# Nanobody variants against a DnaJ-related protein from Oceanospirillaceae

Target sequence: MINPLLPEVLRYLRAHADESMTEYDLMQGLQRRHLFDDIDGNGLLALFRKHFLIMNALYDLQEVLWEEEHRVLDISPLHIELHADRTAGGDAGPDWYPELSEYYLDWRWFETTTEADVQDLMAGFWQRLKNTSTH

Starting nanobody (VHH) sequence: QLQLVESGGGLVQAGGSMRLSCAASGTFPIAVMGWHRQAPGKQRELVARILGKITYYDDSVKGRFTISRDNTKNTVYLQMNSLKVEDTAVYYCAAGIPFLAFLVGDPFAYWGQGTQVTVSS

Predicted complex (target, then binder):
């Protein structure tokens, strides 16, 4: 499967080179450019799909930018930055899960995750949070 | 609806070994599985996690603990060697997907009830 966002994510990253952004900042920038019009709704599944497409594009571009331009793209939840200087780059920050590319480059997760799945995830999390707050 | 059932805990002497198992039941596709522990009076902390073939370990257990996963049985294991008294805790199996980490900072949505591991001197 080919990610339709790749050209626009690349354009956005280059326009903001050397600027650190969060994934939410990037998502809002793409949303303002109407790049998510094919994703219906405003619920958790829509958010999952936007998130997955963004992260899929980032990990695909990270390899391409390194191999073709020797430029570092840092990827973590709170720190996304394309370094304009080919020698610059560094850390994704603490508590980052290394090798998340294995998950985000596997389109099966995008294709098989349902509204019920994401709602069940959140229900389980909130139930556990309630139980721990009562000690 | 996913359930996680731990087994294998108990009492062991310092320097000994123990293997924990956690079987997941249900149809939810699980990307990441891991083990956390909680000692009395302390916060729950990550011990090890596995996503695909990639593993991560807390520094306090590196070289002593090994996480592995059998996808045909949907089961994760924690092999604990060279056990120390400070490894004494309730050990919890956990599972989830990276999307939850994006939402709330933690990929683990499903948790077992825990199994006690006690290391005696």
């Amino acid at each position: 499967m080919i990610n339709p966002l790749l050209p626009e994510v690349l354009r956005y990253l280059r326009a903001h080179a050397d600027e650190s952004m969060t994934e939410y900042d990037l998502m809002q920038g793409l949303q303002r450019r109407h790049l998510f019009d094919d994703i219906d709704g405003n619920g958790l599944l829509a958010l999952f799909r936007k998130h997955f497409l963004i992260m899929n594009a980032l990990y695909d571009l990270q390899e391409v930018l390194w191999e073709e331009e020797h430029r570092v793209l840092d990827i973590s939840p709170l720190h996304i930055e394309l370094h304009a200087d080919r020698t610059a780059g560094g850390d994704a920050g603490p508590d980052w899960y290394p090798e998340l590319s294995e998950y985000y480059l596997d389109w099966r997760w995008f294709e098989t995750t349902t509204e019920a799945d994401v709602q069940d995830l959140m229900a389980g999390f909130w139930q556990r949070l309630k139980n721990t707050s009562t000690h | 609806q996913l359930q996680l059932v731990e087994s294998g805990g108990g009492l062991v002497q310092a320097g000994g070994s123990m293997r924990l198992s956690c079987a997941a039941s249900g149809t939810f596709p699980i990307a990441v599985m891991g083990w956390h522990r909680q000692a009395p009076g302390k916060q729950r902390e990550l011990v090890a996690r596995i996503l695909g073939k990639i593993t991560y370990y807390d520094d306090s257990v590196k070289g002593r603990f090994t996480i592995s996963r059998d996808n045909t049985k949907n089961t994760v294991y924690l092999q604990m060697n060279s056990l120390k008294v400070e490894d004494t805790a309730v050990y919890y199996c956990a599972a989830g997907i990276p999307f939850l980490a994006f939402l709330v900072g933690d990929p683990f949505a499903y948790w077992g009830q825990g199994t006690q591991v006690t290391v005696s001197s």

The target is a DnaJ-related protein N-terminal domain-containing protein from Oceanospirillaceae, or possibly one domain of it. The site is mostly helical. It combines nonpolar and aromatic target residues, including Leu47, Phe48, Tyr103, Trp109, Leu121 and Phe125, with charged ones such as Glu99, Glu102, Asp117, Asp120 and Arg128.

All structures and binding effects here are computed, not measured. Residues are numbered sequentially along each chain, without an antibody numbering scheme. Every substitution is in the binder, and each variant is built on and compared with the best design so far.

## 1. Phe28Lys

Problem: Would the Phe28Lys variant be preferred over the starting design for engaging the target?

Solution: Yes, it is predicted to bind better. In CDR1, Phe28 rests against target Asp117 and Leu121, whereas lysine only grazes Asp117 and Asp120. A positive charge plausibly suits these acidic neighbours. Binder Pro29 also gains contact with target Asp117, and binder Lys53 a backbone hydrogen bond to target Glu102. The substitution is carried forward.

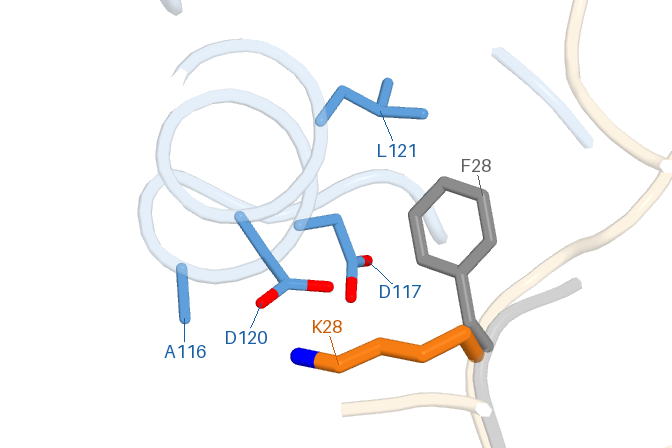
Phe28Lys is shown with the old side chain in gray, the new one in orange and target residues, including Asp117, Asp120 and Leu121, in blue. Throughout, dashed lines are the polar contacts of just the one model drawn; the text goes by what most predictions agree on, which may be fewer bonds.

## 2. Phe102Ile

Problem: Does the Phe102Ile substitution tend to improve or spoil binding?

Solution: It is predicted to spoil it badly. In CDR3, Phe102 lies against target Glu23, Leu47 and His51. Isoleucine keeps His51 and reaches Pro77 but loses the other two, suggesting that a short, branched chain cannot cover the same surface as the ring. Phe102 stays.

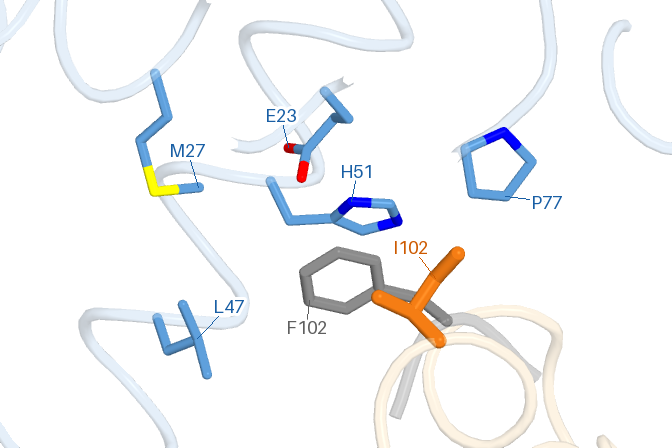
Phe102Ile is shown with target Glu23, Leu47, His51 and Pro77.

## 3. Phe102Gln

Problem: Does Phe102Gln turn this nanobody into a better or a worse binder?

Solution: A worse binder, by prediction. Glutamine also trades target Glu23 and Leu47 for Pro77, while binder Leu100 gains contact with target Leu121. Since polar glutamine costs less than isoleucine, the ring's shape may matter more than hydrophobicity alone. The variant is set aside.

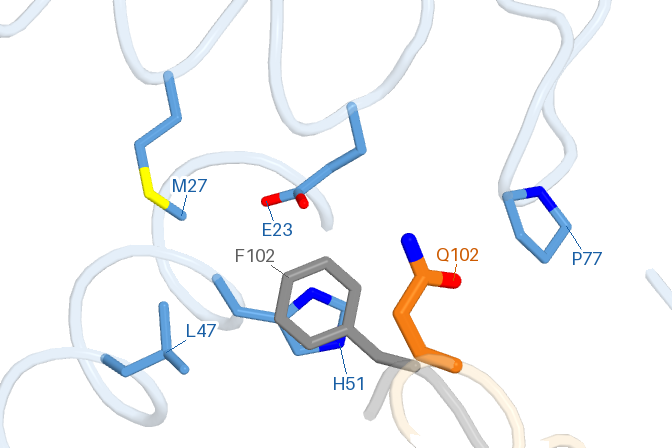
Phe102Gln appears beside target Glu23, Leu47, His51 and Pro77.

## 4. Ala109Gln

Problem: Is Ala109Gln likely to be harmful to binding?

Solution: Yes, it is predicted to be very harmful. In CDR3, Ala109 sets its methyl group against target Leu121. Glutamine may be too large for that space, but the variant cannot be placed reliably on the target, so no contacts support this explanation. Alanine is retained.

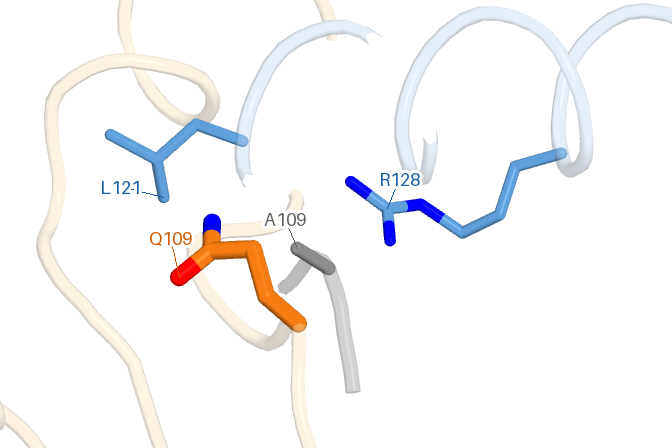
Ala109Gln is shown with target Leu121 and Arg128.

## 5. Phe99Leu

Problem: Would the Phe99Leu variant be preferred over the best design so far?

Solution: No, the existing design is predicted to bind far better and is kept. Phe99 of CDR3 nestles among target Leu47, Phe48, His51 and Val118, while leucine reaches only Phe48 and His51. Binder Phe102 also loses target Leu47, although binder Ile54 gains target Glu102. The smaller side chain probably underfills this largely nonpolar pocket.

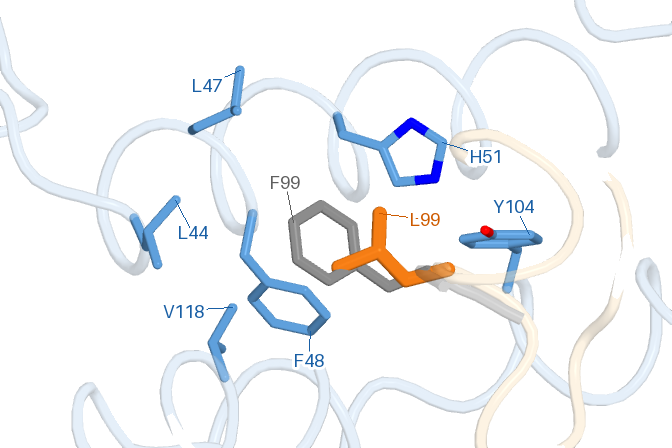
Phe99Leu is shown among target Leu47, Phe48, His51 and Val118.

## 6. Phe99Gln + Pro107Gln

Problem: Could you let me know whether Phe99Gln + Pro107Gln tends to improve or spoil binding?

Solution: The pair is expected to spoil it severely and is dropped. Beforehand, binder Phe99 occupies its pocket and Pro107, also in CDR3, touches target Tyr97. Afterwards, no dependable binding arrangement emerges. Burying a polar amide or losing proline's rigidity could each hurt, but their effects cannot be separated.

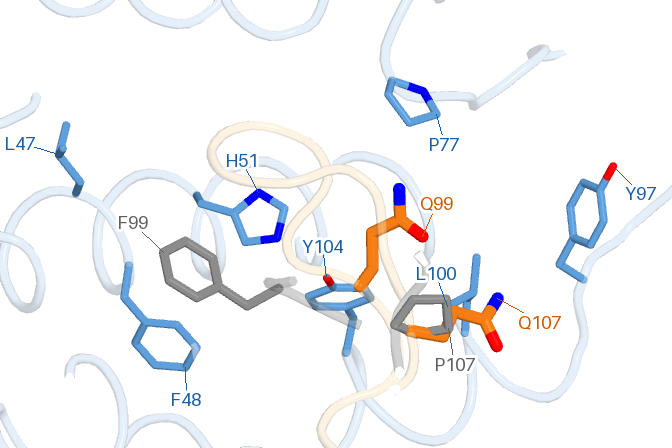
Phe99Gln + Pro107Gln is shown with target residues including Leu47, Phe48, His51 and Tyr97.

## 7. Phe99Ile

Problem: Could I trouble you to assess whether Phe99Ile makes a better or a worse binder?

Solution: A far worse binder, as modelled. Of the ring's target partners, isoleucine retains only His51. Binder Phe102 loses target Leu47 and picks up Met55, Pro77 and Tyr104. Together with the leucine result, this suggests that the pocket favors an aromatic ring's size and flatness. Phe99 stays.

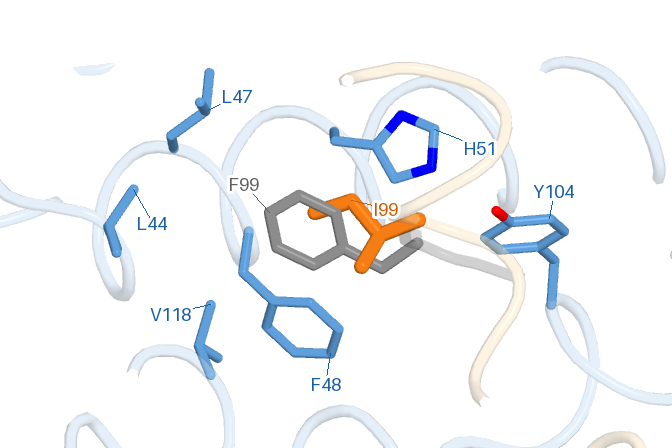
Phe99Ile appears with target Leu47, Phe48, His51 and Val118.

## 8. Ala31Gly

Problem: Is Ala31Gly likely to harm binding?

Solution: Yes, the prediction is weaker binding. Ala31 in CDR1 touches target Tyr103 and Trp109, whereas glycine merely brushes Trp109. The methyl group probably fills a small space beside these rings, and glycine may also loosen the loop. Alanine is kept.

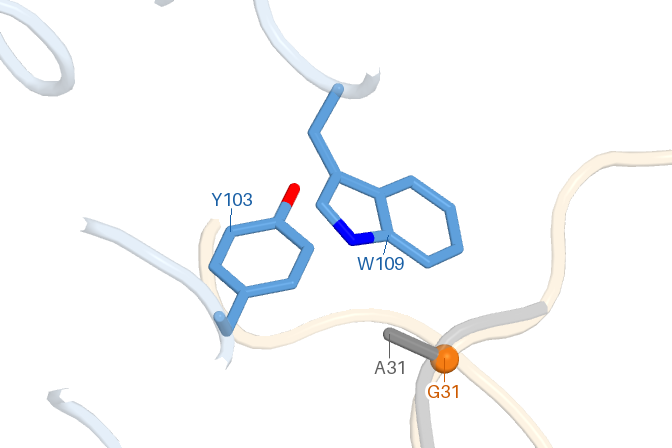
Ala31Gly is shown beside target Tyr103 and Trp109.

## 9. Ile54Ser + Ile97Thr

Problem: Would Ile54Ser + Ile97Thr be preferred over the best design so far for engaging the target?

Solution: Yes, it is computed to bind better. In CDR2, Ser54 preserves contact with target Glu99 and adds a hydrogen bond to Glu102. In CDR3, Thr97 meets target Leu121 as isoleucine does. A hydroxyl beside the glutamates is a plausible advantage, but neither substitution is tested alone, so the credit belongs to the pair. Both are carried forward.

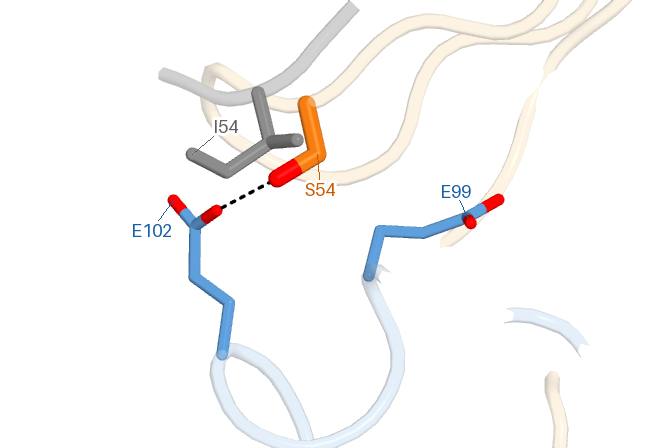
Ile54Ser is shown with target Glu99 and Glu102.

## 10. Ala31Ile + Leu100Ile

Problem: Does Ala31Ile + Leu100Ile tend to improve or spoil binding?

Solution: It spoils predicted binding by a wide margin. Binder Ile31 still touches target Tyr103 and Trp109, while binder position 100, in CDR3, leaves target Phe125 for Leu121 and Met122. Crowding at position 31 or losing the Phe125 contact could be responsible, alone or together. Neither substitution is kept.

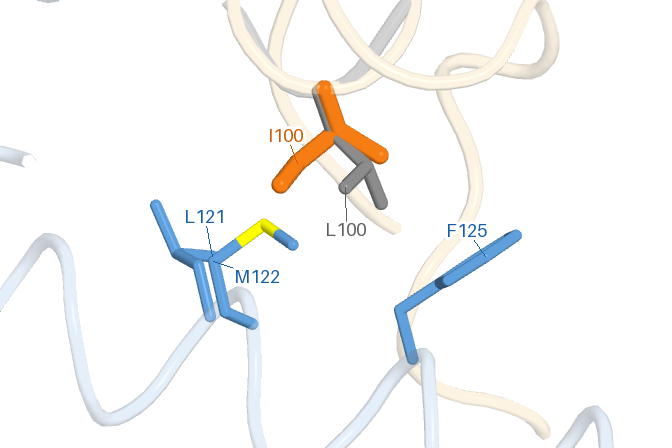
Leu100Ile is shown with target Leu121, Met122 and Phe125.

## 11. Phe102Glu

Problem: Does Phe102Glu make this design a better or a worse binder?

Solution: A worse binder, according to the prediction. Binder Phe102 at this stage contacts target Glu23, Tyr24, Leu47 and His51. Glutamate packs only against His51 and brings a negative charge near Glu23. Repulsion may contribute, but uncharged isoleucine suffers a larger setback, so lost ring packing seems the common cause. Phe102 remains.

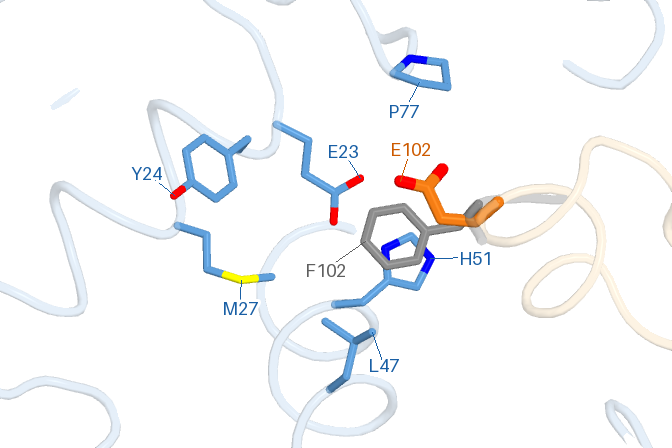
Phe102Glu appears with target Glu23, Tyr24, Leu47 and His51.

## 12. Leu51Met

Problem: Is Leu51Met likely to be harmful to binding?

Solution: No, it is predicted to be about neutral. Leu51 in CDR2 lies against target Glu99, Glu102 and Tyr103. Methionine exchanges the Glu102 contact for one with target Leu100, apparently an even trade between similarly sized nonpolar side chains. The design keeps leucine.

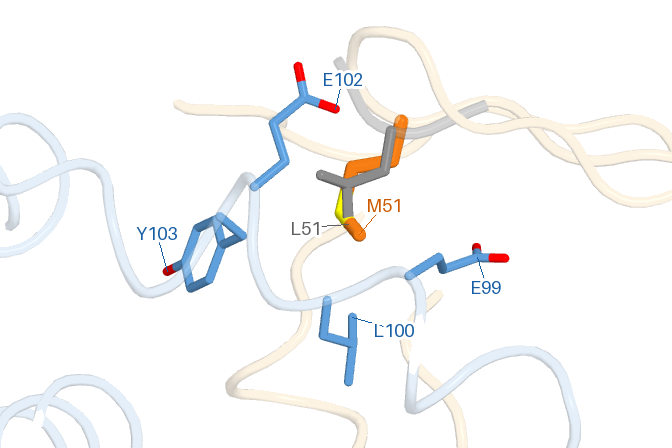
Leu51Met is shown with target Glu99, Leu100, Glu102 and Tyr103.

## 13. Pro98Trp

Problem: Would the Pro98Trp variant be preferred over the best design so far?

Solution: No, the existing design is expected to bind far better. Pro98 in CDR3 fits against target Leu100, Tyr103 and Tyr104. Tryptophan loses Tyr103, reaches target Met55, Ser76 and Pro77, and hydrogen-bonds to Tyr59.

The nanobody also shifts. Although other contacts form, binder Lys28 loses the salt bridge it has by now with target Asp120, and binder Pro29 leaves target Trp109. The bulky ring seems to gain its contacts at the expense of the overall fit. Proline stays.

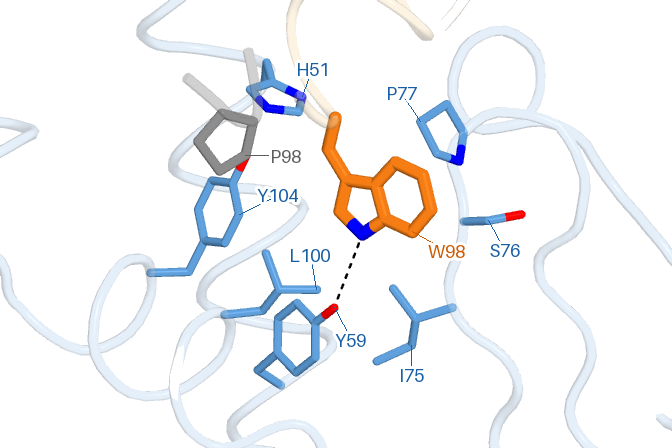
Pro98Trp is shown among target Tyr59, Ser76, Pro77, Leu100 and Tyr104.

## 14. Leu100Asp + Tyr110Phe

Problem: Could you tell me whether Leu100Asp + Tyr110Phe tends to improve or spoil binding?

Solution: It is predicted to spoil it greatly. Binder position 100 leaves target Phe125 and puts a carboxylate against nonpolar Leu121. Tyr110, also in CDR3, hydrogen-bonds to target Asp120 and leans on Leu121, but phenylalanine scarcely reaches either. Binder Thr97 and Ala109 lose Leu121 too, and binder Phe102 loses target Tyr24. Both the misplaced charge and the missing hydroxyl could contribute, and the pair is dropped.

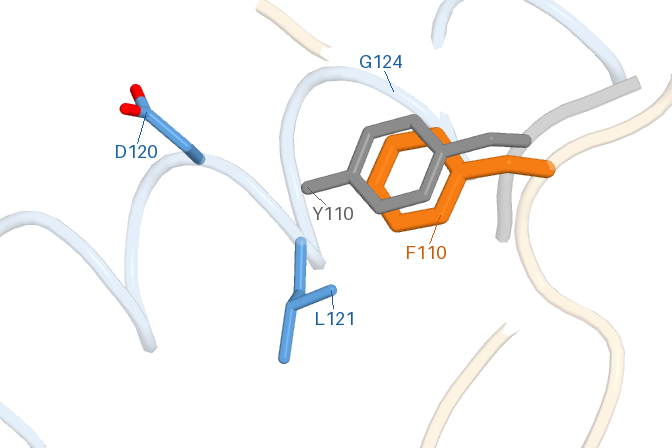
Tyr110Phe is shown with target Asp120, Leu121 and Gly124.

## 15. Tyr110Trp

Problem: Could you assess whether Tyr110Trp makes a better or a worse binder?

Solution: A better binder, as computed. Tryptophan gives up the hydrogen bond to target Asp120 but keeps Leu121 and extends over Gly124. Glycine has no side chain, so it plausibly leaves room for a broad ring against the helix.

Binder Ser54 and Phe108 gain backbone hydrogen bonds to target Glu102 and Arg128, respectively, while binder Phe102 and Ala109 lose target Tyr24 and Leu121. The substitution is kept.

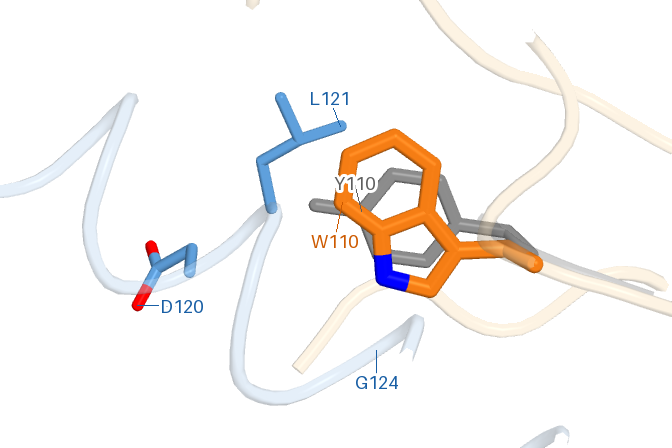
Tyr110Trp appears beside target Asp120, Leu121 and Gly124.

## The overall best design

The best design carries Phe28Lys + Ile54Ser + Ile97Thr + Tyr110Trp. It is predicted to bind far better than the start, and its interface is modelled with confidence.

Final sequence: QLQLVESGGGLVQAGGSMRLSCAASGTKPIAVMGWHRQAPGKQRELVARILGKSTYYDDSVKGRFTISRDNTKNTVYLQMNSLKVEDTAVYYCAAGTPFLAFLVGDPFAWWGQGTQVTVSS

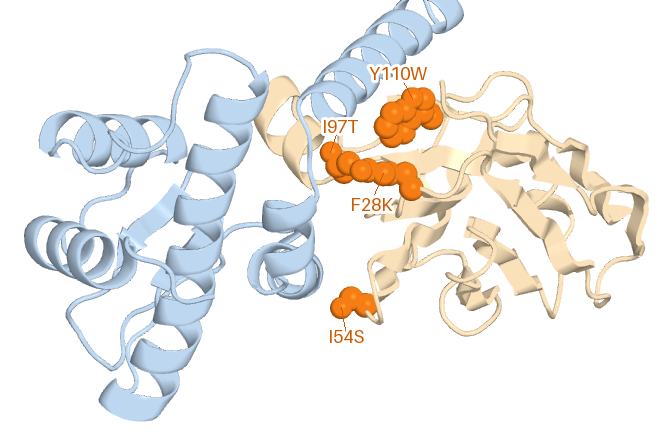
The whole final complex is shown with the target in pale blue, the binder in pale orange and side chains that differ from the start as orange spheres.

## What this target wants from a binder

The predictions favor a closely fitted CDR3 core. Binder Phe99 and Phe102 place aromatic rings against target Leu47 and His51, and compact Pro98 meets target Tyr103 and Tyr104. Tryptophan is preferred at binder position 110, over target Leu121 and Gly124. Binder Leu100 covers target Phe125, although its importance is inferred only from paired substitutions.

Around this core, the predictions favor partners for the target's acidic residues. Binder Lys28 forms a salt bridge with target Asp117 in the final model, and binder Ser54, favored together with Thr97, hydrogen-bonds to target Glu102. Alanine suits binder positions 31 and 109, while position 51 accepts leucine or methionine.

In the binder, the predictions argue against aliphatic or polar replacements for Phe99 and Phe102, a bulky ring at 98, glutamine at 109, glycine at 31 and, less certainly, a negative charge at 100.